# How a minibinder's side chains fit an ArsR family regulator

The starting design was a helical, 66-residue minibinder whose first helix lay against the helices, strands and loops of an ArsR family transcriptional regulator from Kribbella. All structures and outcomes here were computed, and none was checked by experiment.

Target sequence: MSKPAMIHVTYIETTPEKLWEALTSGAFTQLYWFGRRIESDWTVGSPVRFYDSADDSLTDSGEVLLYDEPKTLAYTFKNEFLEARADEAPGRVTFTIEPAGKNVVKLQVVHDEIAEDTVEGWRNGWAPILANLKTYLETNRTLEITFS

Starting binder: LNNFLYFLMFMMPAKLLQTLLAIAKARKAGGKSKKAAKAMRKFTAEEREEVREELAEYERHDREEQ

Here is the predicted structure of the unmutated complex.
């Protein structure tokens, strides 16, 4: 019986080092992650915090589980601003980076330790972020996503 | 469980989403939120339109997932 997980795999024209920087620097995350700026001391056990660049409010938080630059990054992840999520246990997010050709990397994102009925929601949330990350690294532009 | 919420959690400015959800919660209770109305008046016209558009989609998804 498989455990609930959101899994996303994509290929990006970039280097492992550039992708690592894009995942770990708030200067980059705020560009492709819809204004969310990541911050951490990046040592195992240290906090990971996301801030809304519009007003510096805390949106999500977690703890560093693994920092194996530039191969594997893992941290826990919990929404911090929605009342309905206050009692939700943190999930785990794991980024795995593998060289996959000339100036190409394979990125796998696994978000697990989540309830089965939330998996599709998390998938829908990650999809535009990861598409925007790929577009940004390949073109220096971000997507104009509409909701209608 | 409203799966559209996860989409908004990652993409929408936090204060806009909090306002959207306050409006939606008040509507389900048959009322209005004075805090949300106050917040909306402080938003730009573009921010108010974003809240209105996403609120409509949020409420549609909420009905479909019940």

Binder residues Y6, M9 and F10 gathered around target W122, while binder F7 and M11 reached target P128 and F147. The binder's second helix rested on the target loop carrying F81 and L82.

## Around target F81 and L82

The first variant combined L to I at position 5 with L to K at position 17. Both leucines had touched target L82, and L17 also met target F81. The modelled interface deteriorated sharply, leaving no reliable placement for the binder. Lysine may have suited this greasy patch poorly, or branched isoleucine may have strained the helix.

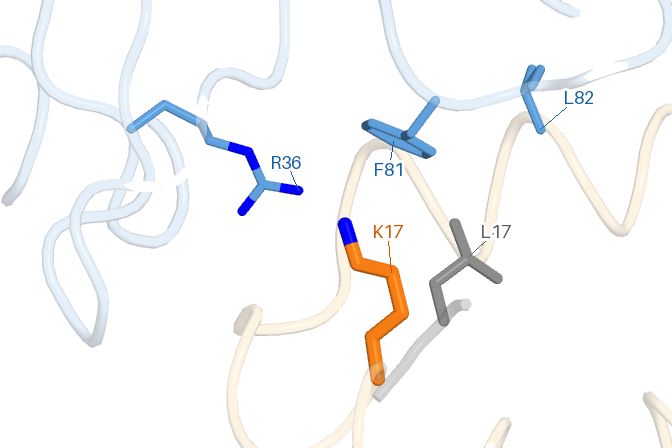
L to K at position 17 near target R36, F81 and L82, with the old side chain gray, the new one orange and target residues blue. These views use one predicted model apiece and draw its polar contacts as dashes; only those that persist from model to model count as bonds in the text.

Next came A to P at position 14, where alanine had touched target F81 and made a backbone hydrogen bond to target D52. The modelled interface improved, and the substitution was kept. Proline lost that bond but lay against target D52, T59 and F81. Its ring probably filled the space better while steadying the start of helix 2.

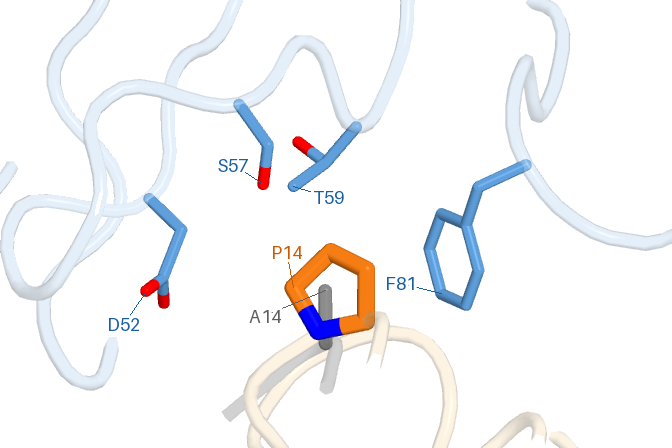
A to P at position 14 beside target D52, T59 and F81.

## Helix 1 and its flanking residues

With P14 in place, F to D at position 7 replaced a ring that had rested on target P128 and F147. This made the modelled interface deteriorate badly. Aspartate touched only target N124, and was presumably too short and polar for the ring's former partners.

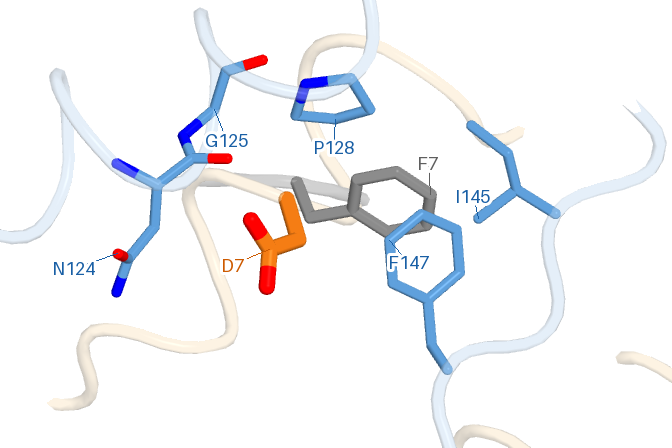
F to D at position 7 with target N124, P128 and F147.

F to Y at position 10 added a hydroxyl to a ring enclosed by target W33, F77, W122, G125, W126 and I129. A large deterioration of the modelled interface followed. Tyrosine retained only target F77, W122 and I129, suggesting that a hydroxyl at the tip kept the ring from seating properly.

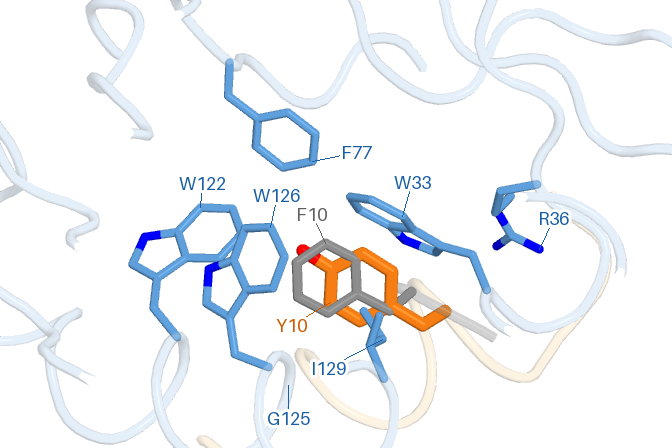
F to Y at position 10 among target W33, F77, W122, W126 and I129.

L to M at position 1 altered a residue that had only grazed target D117. The modelled interface was essentially unchanged, so leucine stayed. Methionine made fuller contact with that aspartate, which probably mattered little at the end of the chain.

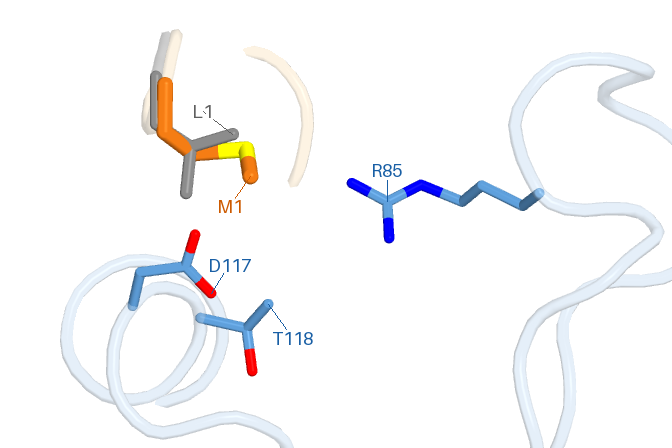
L to M at position 1 near target D117 and T118.

Another variant paired M to I at position 12 with L to V at position 21. The methionine's backbone had hydrogen-bonded to target R36, and the leucine had touched target L82. Relative to the best design so far, the modelled interface deteriorated. The backbone bond survived, but valine scarcely reached target L82, and binder F10 lost target W126. Looser packing may have been responsible, through either substitution.

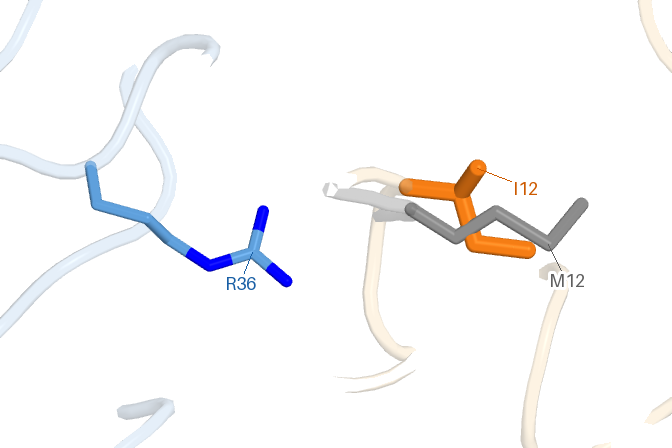
M to I at position 12 beside target R36.

L to F at position 8 enlarged a side chain that had merely brushed target R36. The modelled interface deteriorated. Phenylalanine made the same faint contact, and although binder Y6 lost target T118, the contacts offered no clear explanation.

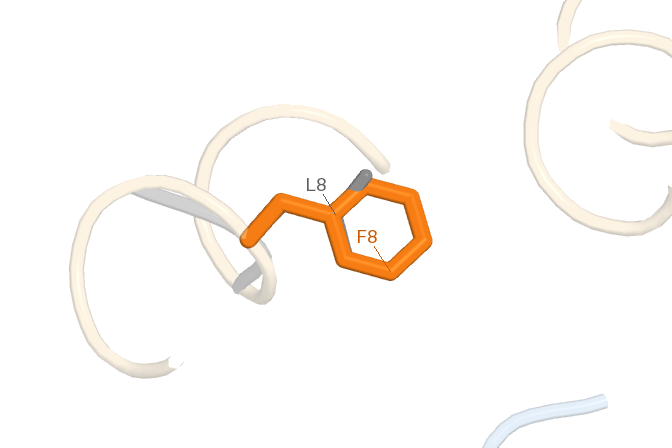
L to F at position 8, with no target residue close enough to draw.

F to W at position 10 came with L to V at position 17, changing the ring in the aromatic pocket and a leucine lying on target F81 and L82. Here too the modelled interface deteriorated. Tryptophan kept the pocket contacts except target W33, while valine lost target L82. Either an imperfect ring fit or valine's shorter reach could have accounted for it.

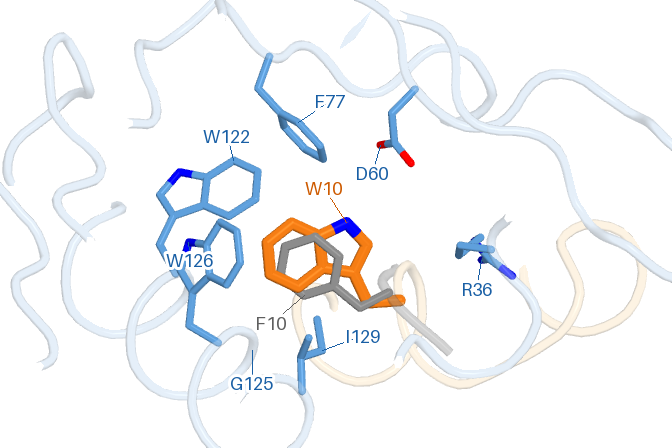
F to W at position 10 among target F77, W122, W126 and I129.

M to P at position 11 replaced a side chain nestled against target F34 and F147. The modelled interface deteriorated severely, and the binder could not be positioned with confidence. Proline lacks the backbone hydrogen that helical bonding uses, so it may have distorted the end of helix 1 as well as removing methionine's packing.

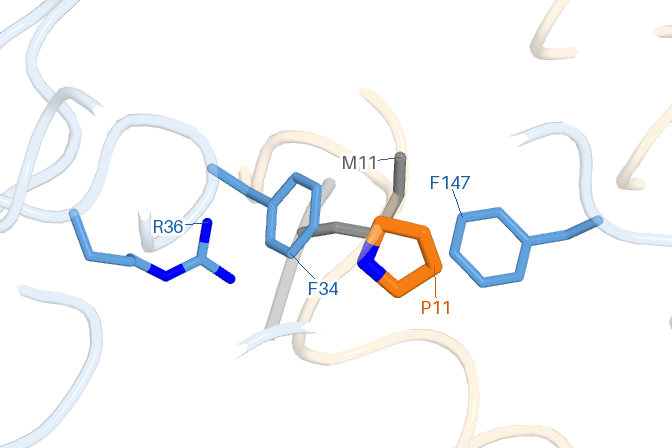
M to P at position 11 near target F34, R36 and F147.

Y to E at position 6 was tried with F to Q at position 10. The tyrosine had hydrogen-bonded to target R85 and touched target T118, G121 and W122, next to the phenylalanine's pocket. Together, the substitutions made the modelled interface deteriorate. Glutamate formed a salt bridge with target R85, but glutamine reached only target W122 and I129. The charge pair apparently could not make up for the missing rings.

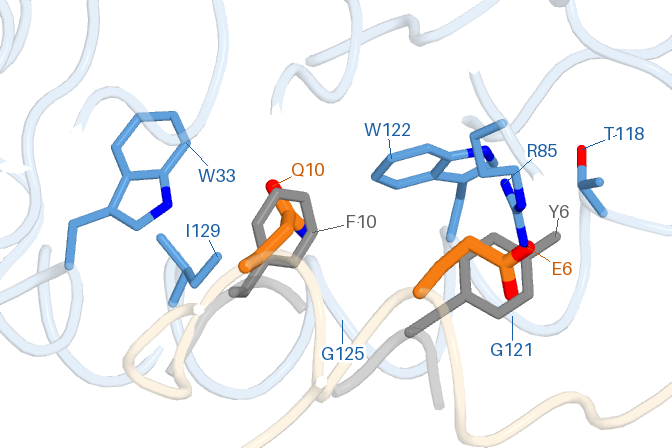
Y to E at position 6 and F to Q at position 10, with target R85, W122 and I129.

## Helix 4 and the target's tail

E to A at position 54 shortened a binder residue that had made no consistent contact with the target. The modelled interface improved, making this variant, with P14 and A54, the best design so far. Alanine touched target F147, as did binder L8 and M12, while binder F7 gained target I145. Removing a long, charged side chain probably let the target's hydrophobic tail settle closer.

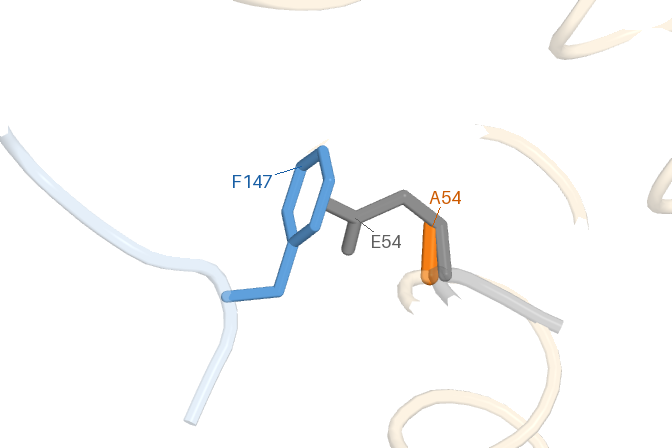
E to A at position 54 beside target F147.

K to R at position 42 was then combined with E to T at position 50. The lysine had no lasting partner on the target, whereas the glutamate had touched target F147. The modelled interface held about level, and neither substitution was kept. Arginine likewise found no partner and threonine preserved the contact, which plausibly explained the tie.

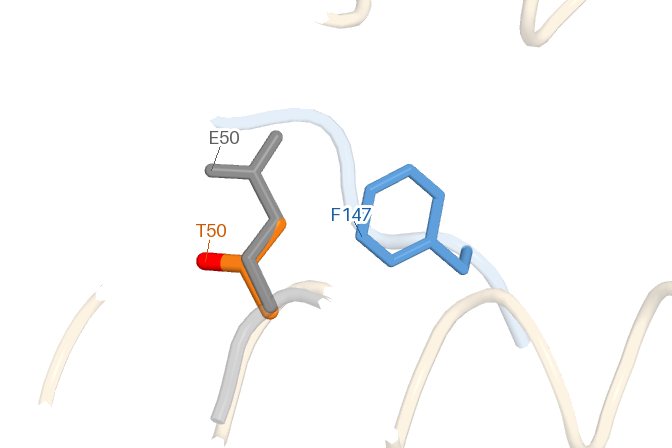
E to T at position 50 beside target F147.

## The turn facing target D52

One variant joined L to F at position 5 with P to A at position 14. The leucine had met target L82, and the proline target D52, T59 and F81. The modelled interface deteriorated steeply. Phenylalanine still touched target L82, but binder L17 no longer did, and alanine regained its backbone bond to target D52 while losing target T59. This fit the earlier preference for proline, though the bulkier residue at position 5 may have contributed.

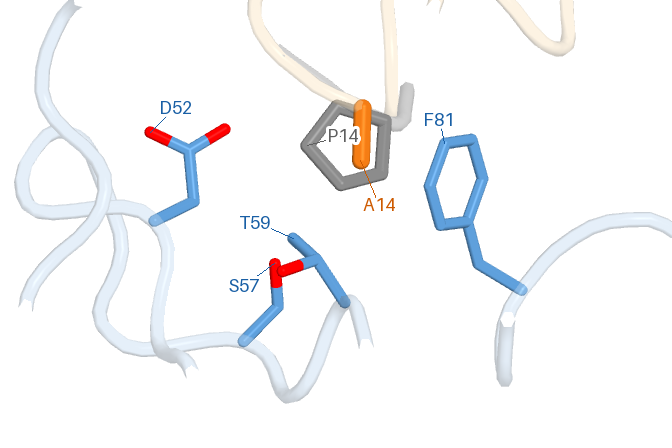
P to A at position 14 with target D52, T59 and F81.

P to D at position 13 changed a loop residue in light contact with target R36 and D52. The result was a deterioration of the modelled interface. The new aspartate sat near target D52 and D55, making repulsion between negative charges a likely cause.

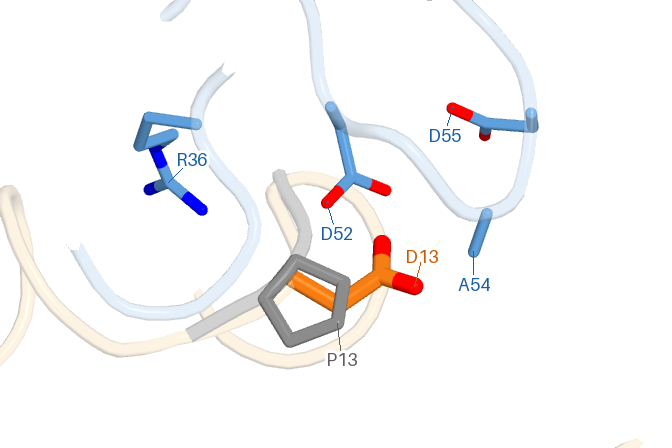
P to D at position 13 near target R36, D52 and D55.

## The contact face of helix 1

Y to W at position 6 exchanged the ring that had hydrogen-bonded to target R85 and covered target T118, G121 and W122. The modelled interface deteriorated greatly. Tryptophan kept those neighbours without the hydrogen bond, while binder N3 lost target E120 and G121, and binder F10 lost target W126. The site seemed to favor tyrosine's particular combination of shape and hydroxyl.

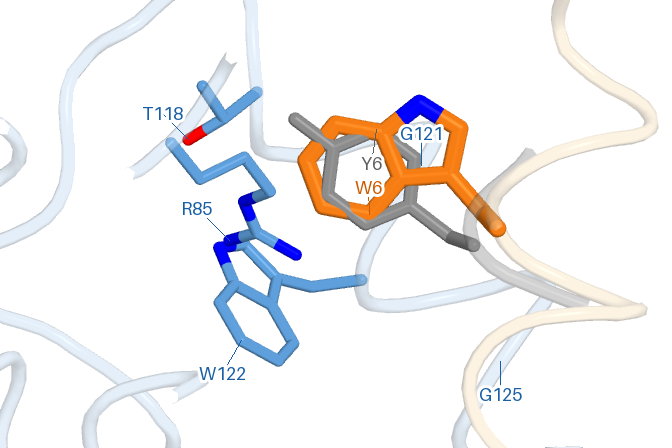
Y to W at position 6 among target R85, T118, G121 and W122.

F to R at position 7 accompanied E to L at position 50. Both original residues had touched target F147, and the phenylalanine also met target P128 and I145. The modelled interface deteriorated drastically, and no dependable binding arrangement emerged. As with aspartate, a charge at position 7 probably suited the hydrophobic surface poorly, although the leucine's effect could not be separated.

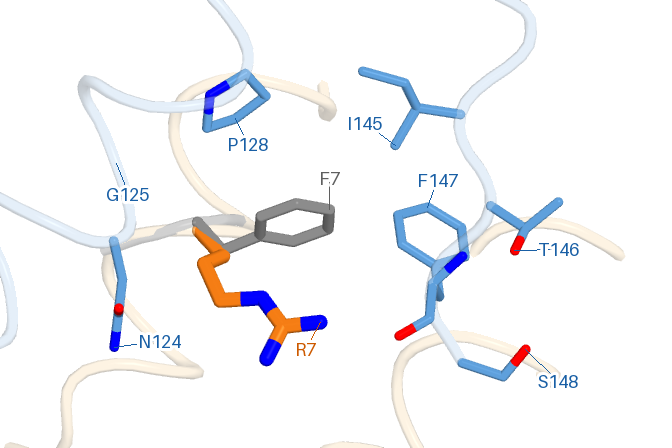
F to R at position 7, laid onto the earlier design's pose, near target P128, I145 and F147.

Y to V at position 6 was paired with M to R at position 12. The tyrosine had bonded to target R85, while the methionine had touched target F147 and bonded through its backbone to target R36. With this pair, the modelled interface deteriorated. Arginine preserved methionine's contacts, but valine did not reach target R85, pointing tentatively to the missing tyrosine.

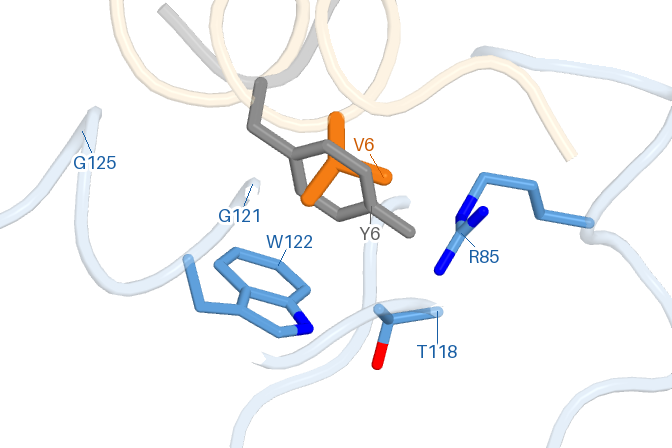
Y to V at position 6 with target R85, T118, G121 and W122.

F to Y at position 4 came with M to R at position 9. The phenylalanine had touched target F147, and the methionine target N79, L82, R85 and W122, with a backbone bond to target R36. The modelled interface improved, and both substitutions were kept. Tyrosine hydrogen-bonded to the backbone of target S148. Arginine retained the backbone bond, lay along target F81, L82 and W122, and added a salt bridge to target D60 and a hydrogen bond to target N79. Binder Y6 also gained a hydrogen bond to target E88. These polar links probably helped, though neither substitution was tested alone.

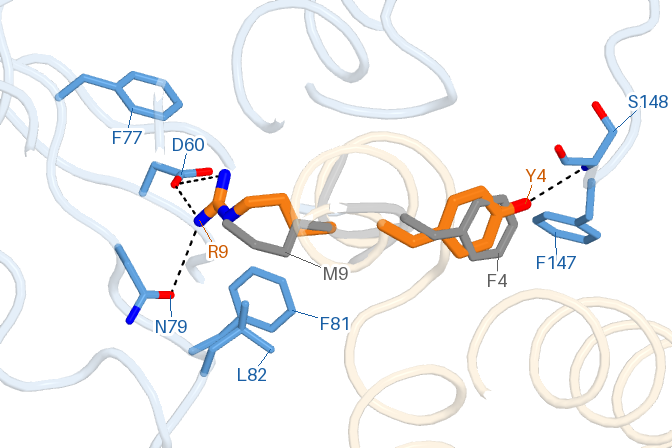
F to Y at position 4 and M to R at position 9, with target D60, N79, F147 and S148.

## The interface as a whole

The best design overall carried Y4, R9, P14 and A54. Its modelled interface was greatly improved over the start and was predicted with confidence.

Final binder: LNNYLYFLRFMMPPKLLQTLLAIAKARKAGGKSKKAAKAMRKFTAEEREEVREALAEYERHDREEQ

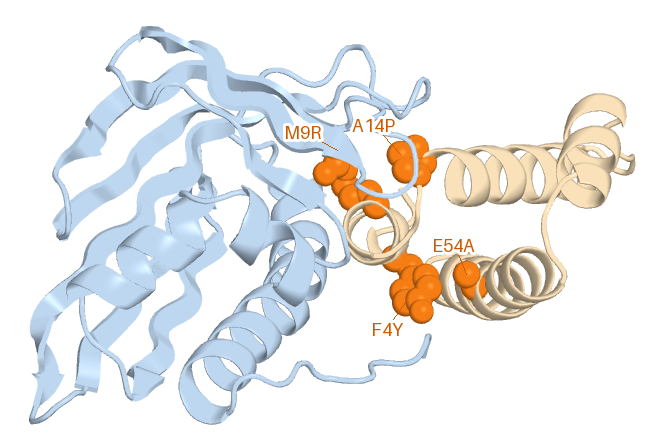
The final complex, with the target pale blue, the binder pale orange and side chains that differ from the start as orange spheres.

The predictions favored an aromatic core on helix 1: tyrosine at position 6 bonding to target R85, phenylalanine at 7 against target P128, and phenylalanine at 10 in the pocket around target W122. They also favored proline at 14 and a small alanine at 54 beside target F147. Methionine at 11 and leucines at 5 and 17 supplied hydrophobic packing, though the leucines were only changed alongside other residues. Tyrosine at 4 and arginine at 9 were favored as a pair, reaching target S148 and D60 respectively.

The models argued against charge at position 7, an acid at 13, proline at 11, phenylalanine at 8, and even aromatic replacements at 6 and 10. Polar groups fared best where they found a partner on the target and left the hydrophobic core in place.